Student: The target is a DUF365 domain-containing protein from Methanosarcinales: MTLSSPFAVIYPLPSHLASRILNGKKSVFVKYPTHETISPKLASCKKLLFYISSSNKEIAGEADIVSIKLMILSDGVSEYGNRLFLTGDELREYSGGRDNKKMMVFVLGEIAKYPEAKCLGRGITMVGEYMSKEEYDDLVGDLI

The starting binder is a nanobody, numbered sequentially: EVQLVESGGGLVQAGGSLRLSCVASGITLRGLTLAWYRQPPGNERDWVATILNDELVIADSVKGRFTVSRDNAKNTLYLQMNSLEPEDTATYYCYDYNHGIWGQGTLVTVSS

Folding the sequences together gives this model.
């Protein structure tokens, strides 16, 4: 069955973690999926948008998705090292005993913090949300 | 050890068709998330399509002209390209999201 192709995916992060990426210091994002798979819709996304986990319902910036792959924790640390947005200790805590399950590993490029955060007007759950090109243009069209 | 090898590229006239193959060795393709990408000459690599089981997402630029299938008995992923246009000229790659493995690519040239 052929599905529609979203343009972007939105994931929530605490402000201090999002800032590590949006300040250009970290370029590899990871997330444990519900299943050990990368859906075709997610694979089609061009951009990752960072929603700040707070009551403000805002997106603070974006990055291009250069690549996605599945890796176990130890392989991700071995390959990406300090490019990962979490430290080794933080990553072990995040895994919560899932060290032998595959996480999605996103290599990011063209990282851009917005001059002013963009109001999304709705909350985003941990599973994230897709955004069409039209919605993306409406949200961020005046920035550039 | 784990390899993806594309084939079936070549020169084709606009309006023509080609079927590309991606044969895997060292892994079984069943159940993997697999993609086709392409890199036009002098340009960045573009996503073409991704398949997982029965779910297929195809780039808008090729929807209706390209489709993807998998033959599990031959451990092969296919890209069927119809109604080819000069803008489809690129090196085509298969990609395995589960292992992070790229093929070496096969060149498709579409003449006007």
């Amino acid at each position: 069955m052929t599905l529609s192709s979203p343009f972007a995916v939105i994931y929530p992060l605490p402000s201090h973690l999002a800032s590590r990426i949006l300040n250009g210091k970290k370029s590899v994002f990871v997330k444990y999926p519900t299943h050990e798979t990368i859906s075709p819709k997610l694979a089609s996304c061009k951009k990752l948008l960072f929603y700040i986990s707070s009551s403000n319902k805002e997106i603070a910036g974006e990055a291009d998705i250069v690549s996605i792959k599945l890796m176990i924790l130890s392989d991700g640390v071995s390959e990406y090292g300090n490019r990962l947005f979490l430290t080794g200790d933080e990553l072990r805590e995040y895994s919560g005993g899932r060290d032998n399950k595959k996480m999605m590993v996103f290599v990011l490029g063209e990282i851009a913090k917005y001059p002013e955060a963009k109001c999304l007007g709705r909350g985003i759950t941990m599973v994230g949300e897709y955004m069409s090109k039209e919605e993306y243009d409406d949200l961020v069209g005046d920035l550039i | 050890e784990v390899q993806l090898v594309e084939s079936g590229g070549g020169l084709v006239q606009a309006g023509g068709s080609l079927r590309l193959s991606c044969v895997a060795s060292g892994i079984t393709l069943r159940g993997l998330t697999l993609a086709w990408y392409r890199q036009p000459p002098g340009n960045e690599r573009d996503w073409v399509a991704t398949i997982l089981n029965d779910e297929l997402v195809i780039a808008d630029s090729v929807k209706g002209r390209f489709t993807v299938s998998r033959d599990n008995a031959k451990n092969t992923l296919y890209l069927q390209m119809n109604s080819l246009e000069p803008e489809d000229t690129a090196t085509y790659y298969c990609y395995d999201y589960n292992h992070g493995i790229w093929g070496q690519g096969t060149l498709v040239t579409v003449s006007s």

All structures and binding outcomes here are computed predictions, not measurements.

Suppose L56T is present in CDR2. Does the nanobody become a poorer binder?

Tutor: No, it is predicted to bind about as well as before. Like Leu56, Thr56 forms backbone-to-backbone hydrogen bonds with the target's Met1 and Leu3. Its extra hydrogen bond to target Thr2 brings no clear benefit, so the starting design remains the parent, our running best.

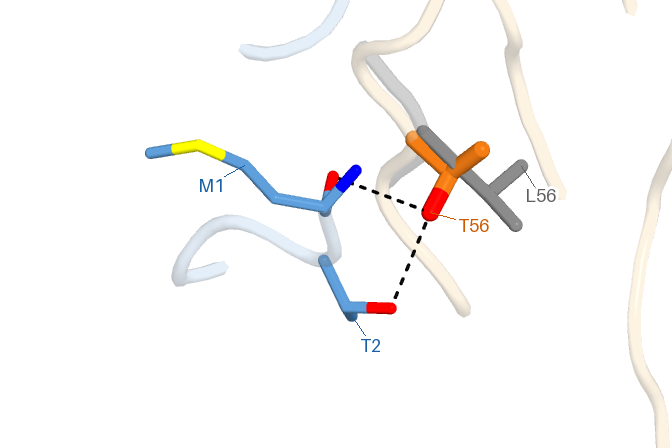
L56T near target Met1 and Thr2, with the old side chain gray, the new one orange and target residues blue. In every panel, a dashed line is a polar contact in that particular model; the text goes by what most predictions agree on, which may be fewer bonds.

Student: Does L56M improve binding, or is it a liability?

Tutor: Neither; it is predicted to be neutral. Met56 keeps those backbone bonds and rests against target Thr2. The main chain seems to do most of the work here.

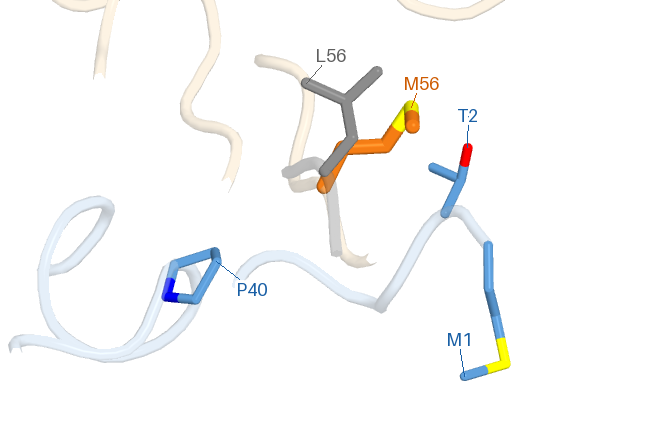
L56M with target Met1, Thr2 and Pro40.

Student: What would you anticipate from Y95L with G100S, in CDR3?

Tutor: A large predicted decline. Tyr95 hydrogen-bonds to the backbone of target Ile68, which leucine's side chain cannot do. Ser100 only grazes target Lys69 and Leu70, while binder Tyr97 loses its packing on Ile68 and its backbone bond to Leu70. Either mutation could be responsible.

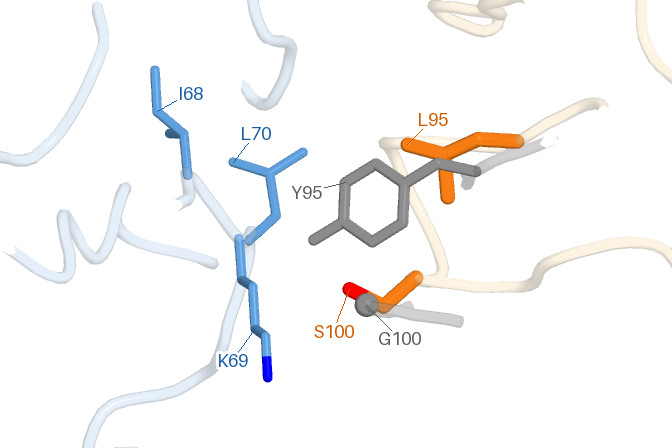
Y95L and G100S with target Ile68, Lys69 and Leu70.

Student: Would N98R make it a poorer binder?

Tutor: Yes, according to the prediction. Arg98 keeps Asn98's backbone bond to target Lys102 and gains contacts with target Glu36 and Leu70. However, it brings positive charge close to that lysine, which may be unfavorable, and binder Tyr95 and Tyr97 both let go of target Ile68.

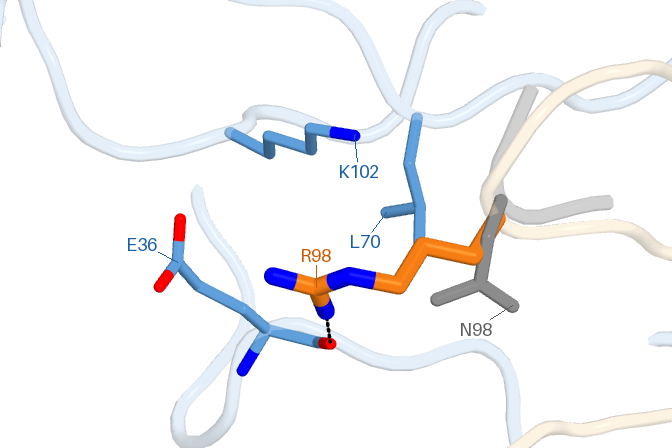
N98R with target Glu36, Leu70 and Lys102.

Student: Does T50G with L56V, both in CDR2, help or hurt?

Tutor: The pair is a severe liability in the model. Thr50 sits against target Pro40 and Ala43, and glycine has no side chain to fill that space. The binder shifts, neither new residue holds a steady contact, and binder Thr33 and Trp47 lose their hold on target Ile38 and Ser44. I suspect the cavity, but neither mutation is tested alone.

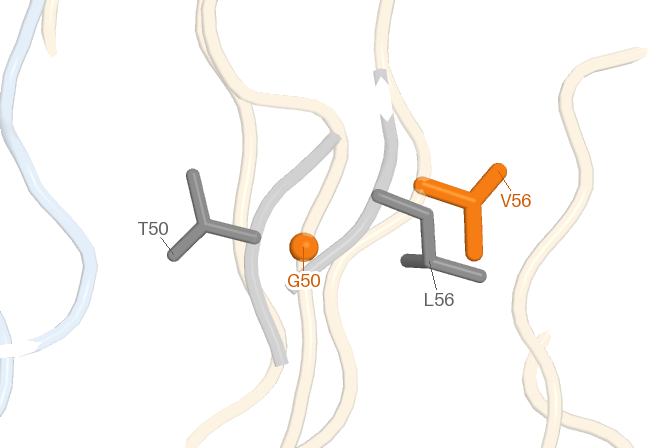
T50G and L56V, with the old binder superimposed on the new pose.

Student: What do you expect from D54T with L56E?

Tutor: A steep drop in predicted binding. Binder position 54 loses its backbone bond to target Met1, and position 56 loses its bonds to Met1 and Leu3, leaving Glu56 just brushing target Pro40. Side chains can evidently disturb backbone pairing, though we cannot tell which does so here.

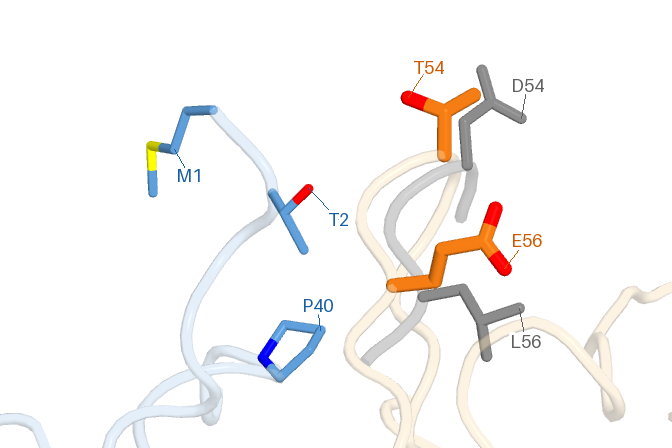
D54T and L56E with target Met1, Thr2 and Pro40.

Student: Suppose T50V and L56A are present. Is binding poorer?

Tutor: No, it is predicted to be better, and this design becomes the parent. Valine replaces threonine's hydroxyl with a methyl, plausibly suiting the nonpolar target Pro40 and Ala43 it still touches. Ala56 keeps both backbone bonds. Binder Asp46 gains a salt bridge to target Lys46, while binder Val57 leaves target Lys41. The gain belongs to the pair.

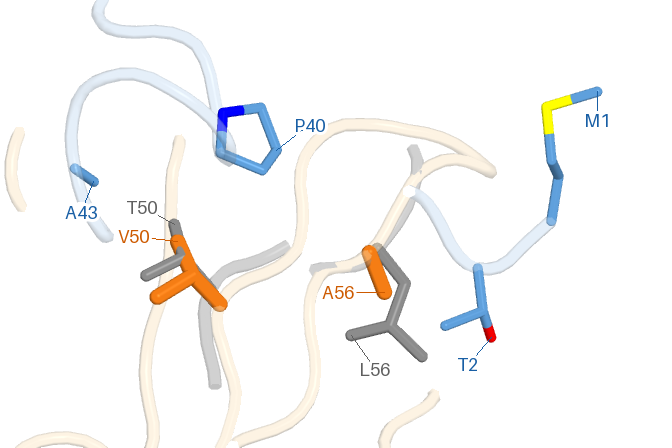
T50V and L56A with target Met1, Thr2, Pro40 and Ala43.

Student: Is V50Q an improvement or a liability?

Tutor: A major predicted liability, with no reliable binding arrangement emerging. Glutamine is probably too long and polar for the spot valine fills against target Pro40 and Ala43.

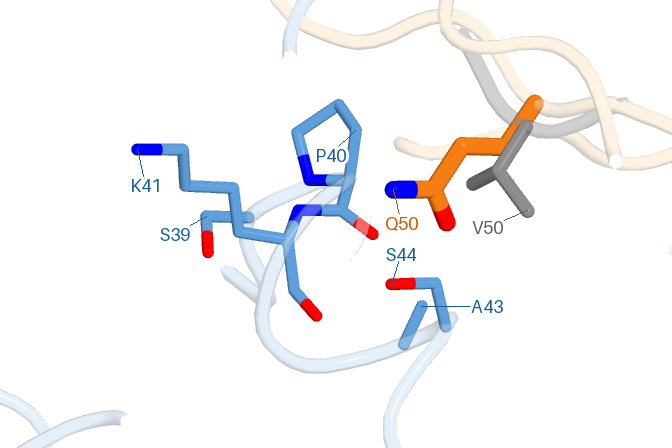
V50Q overlaid on the parent's pose, with target Pro40, Ala43 and Ser44.

Student: How would V50P with A56L turn out?

Tutor: Much worse, by prediction. The binder moves, Pro50 keeps target Pro40 but loses Ala43, and Leu56 has no stable contact. Since leucine works at 56 in the starting design, proline is the likelier cause, perhaps by distorting the backbone.

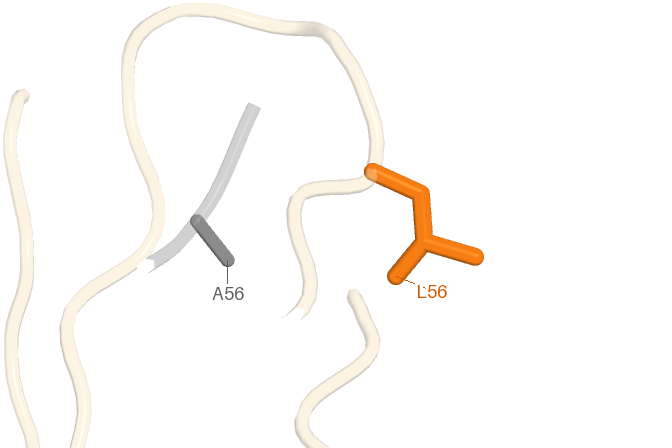
A56L, with the old binder superimposed on the new pose.

Student: Would L52P with I58R, in CDR2, weaken binding?

Tutor: Yes, greatly, in the model. Leu52 lies against target Pro40, whereas Pro52 only skims target Thr37. Arg58 loses isoleucine's faint touch on target Thr2. The pose changes, pulling binder Val50 off Pro40 and binder Thr33 off target Ile38. The two mutations' effects cannot be separated.

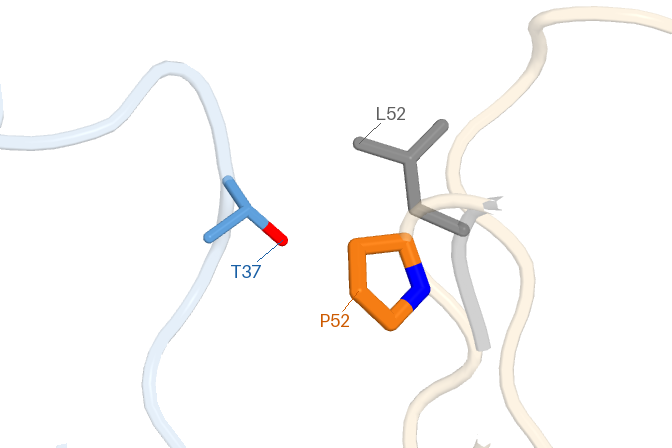
L52P near target Thr37, with the old binder superimposed on the new pose.

Student: Does N98K help or hurt?

Tutor: It is predicted to hurt badly. Lys98 retains this parent's packing on target Leu70 and backbone bond to target Lys102, and binder Thr33 even gains a bond to target Thr37. The contacts don't explain the drop, though arginine's result also suggests that long, positive side chains fit poorly here.

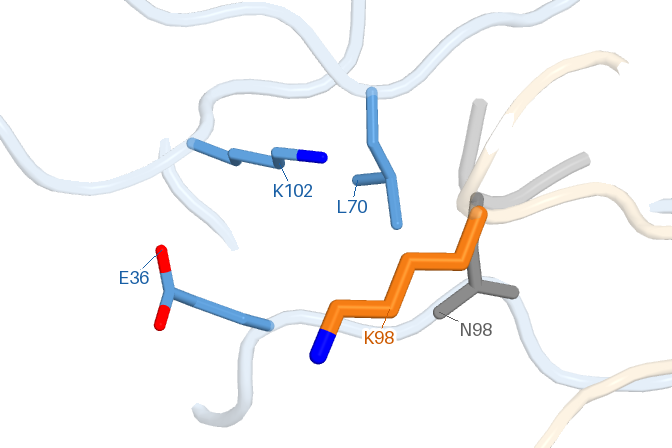
N98K with target Glu36, Leu70 and Lys102.

Student: What would you anticipate from D54M?

Tutor: Essentially no predicted change, so the parent stays. Met54 makes the same backbone bond to target Met1 as aspartate, suggesting that the negative charge is dispensable.

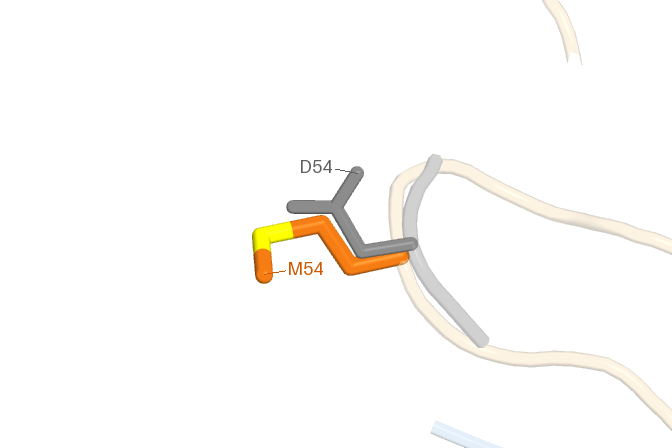
D54M in the binder's CDR2.

Student: Suppose A56I is present. Does binding suffer?

Tutor: No, predicted binding improves, making this the new parent. The backbone bonds to target Met1 and Leu3 persist, while binder Trp47 gains packing on target Ser5 and binder Glu55 on target Pro40. Ile56 adds no contact itself, so its benefit may be indirect, through how the loop sits.

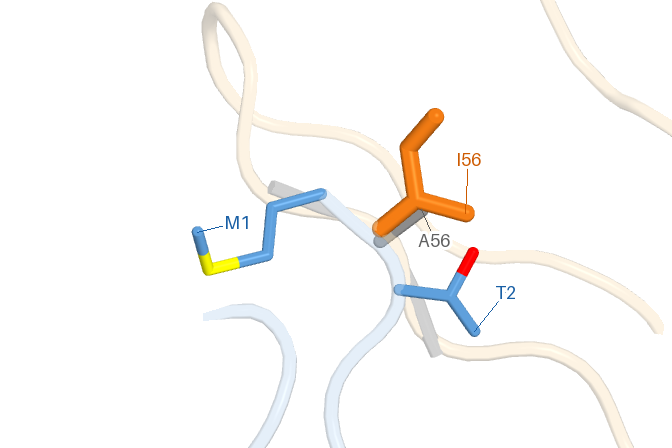
A56I with target Met1 and Thr2.

Student: Is Y95M with Y97E an asset or a liability?

Tutor: A serious predicted liability, leaving no trustworthy pose. Methionine lacks Tyr95's hydroxyl for bonding to target Ile68. Glutamate puts a charge where Tyr97's ring meets the nonpolar target Ile38 and Ala43. Either loss could matter.

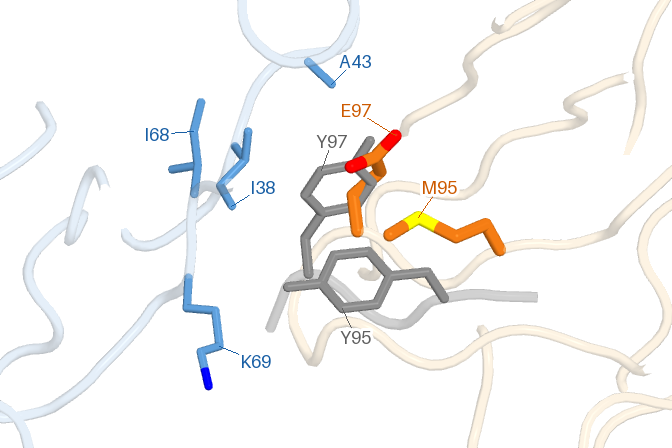
Y95M and Y97E with target Ile38, Ala43, Ile68 and Lys69.

Student: What do you expect from D54G with Y95E?

Tutor: A sharp predicted decline, again without a dependable pose. Glycine may loosen the backbone that pairs with target Met1, and charged glutamate cannot donate Tyr95's hydrogen bond to target Ile68. Neither is tested separately.

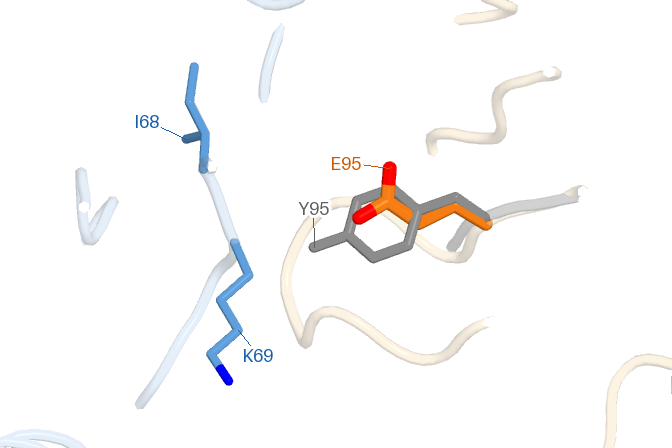
Y95E overlaid on the parent's pose, with target Ile68 and Lys69.

Student: Would G100R make a poorer binder?

Tutor: Yes, a far poorer one in the prediction. Gly100 hardly reaches target Lys69; arginine presses against it and forms a salt bridge with target Glu79. Yet binder Tyr95 loses its bond to target Ile68, and binder Trp47 loses its packing on target Ser5 and bond to Ser44. The added bulk probably disturbs more valuable contacts.

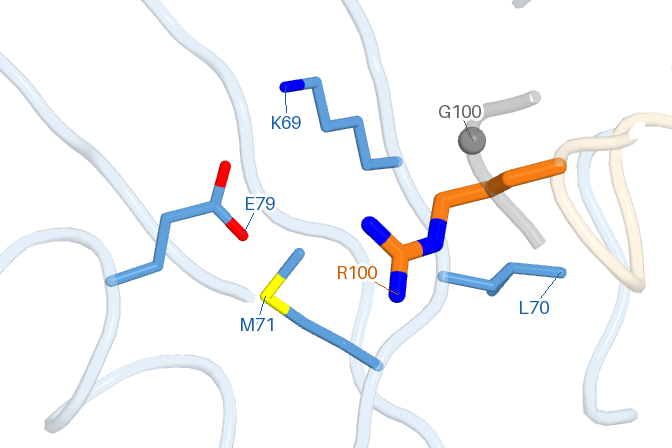
G100R with target Lys69, Leu70, Met71 and Glu79.

Student: Does I56Y improve binding or harm it?

Tutor: Neither; predicted binding is about level, and we keep Ile56. Tyrosine preserves the backbone bonds, lies against target Met1 and Thr2, and hydrogen-bonds to Thr2, while binder Glu55 loses target Pro40. More contacts need not mean a better design.

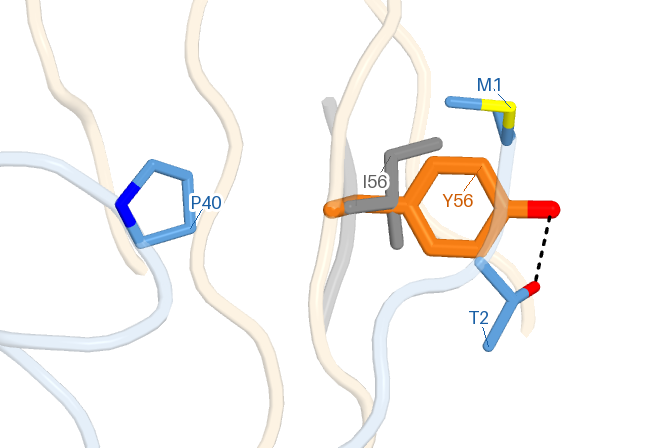
I56Y with target Met1, Thr2 and Pro40.

Student: What would you anticipate from L52I?

Tutor: A large predicted decline, with no convincing complex. Isoleucine is as large and nonpolar as leucine but branches closer to the backbone, so the fit against target Pro40 probably depends on shape.

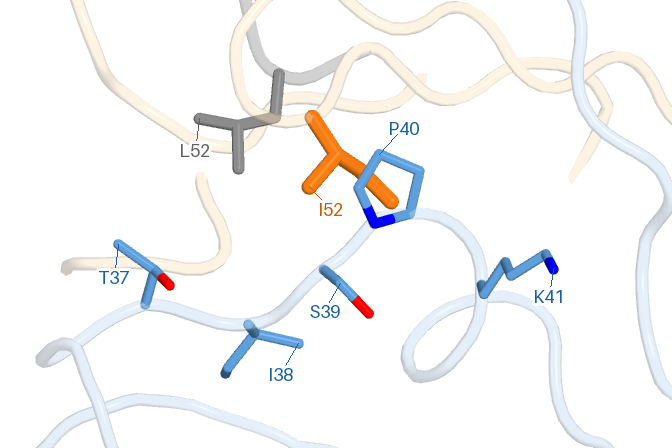
L52I overlaid on the parent's pose, with target Thr37, Ile38 and Pro40.

Student: Which design is best overall?

Tutor: The one carrying T50V and L56I relative to the start, with better predicted binding and a confidently modeled interface: EVQLVESGGGLVQAGGSLRLSCVASGITLRGLTLAWYRQPPGNERDWVAVILNDEIVIADSVKGRFTVSRDNAKNTLYLQMNSLEPEDTATYYCYDYNHGIWGQGTLVTVSS

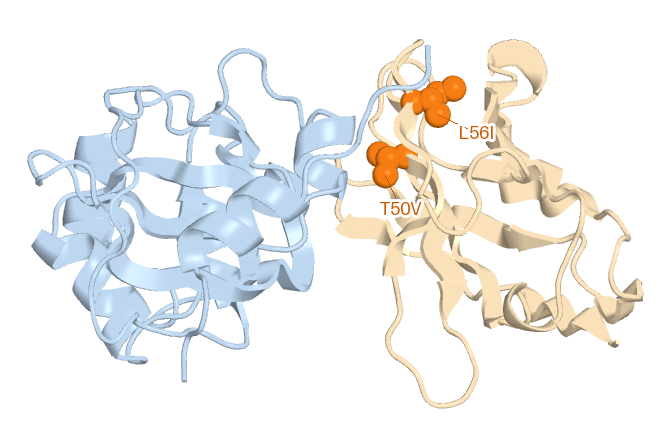
The final complex, with the target pale blue, the binder pale orange and side chains that differ from the start as orange spheres.

Student: What does this target want from a binder?

Tutor: The predictions favor closely fitted nonpolar side chains around its Pro40 and Ala43: compact valine at binder position 50 and leucine at 52. Glutamine at 50 and isoleucine at 52 fare badly, as do pairs introducing glycine at 50 or proline at either site.

They also favor backbone pairing of binder positions 54 and 56 with target Met1 and Leu3. Side chains are freer here, with aspartate or methionine serving at 54, and isoleucine or tyrosine doing best at 56.

In CDR3, they favor keeping Tyr95 bonded to target Ile68, Tyr97 against target Ile38, Ala43 and Leu70, and Asn98 beside target Lys102, although the tyrosines are only ever replaced in paired mutations. Binder Thr33, Asp46, Trp47, Glu55 and Val57 supply further contacts but go untested. Keep glycine at 100, and avoid long, positive side chains there or at 98, even when they offer new contacts.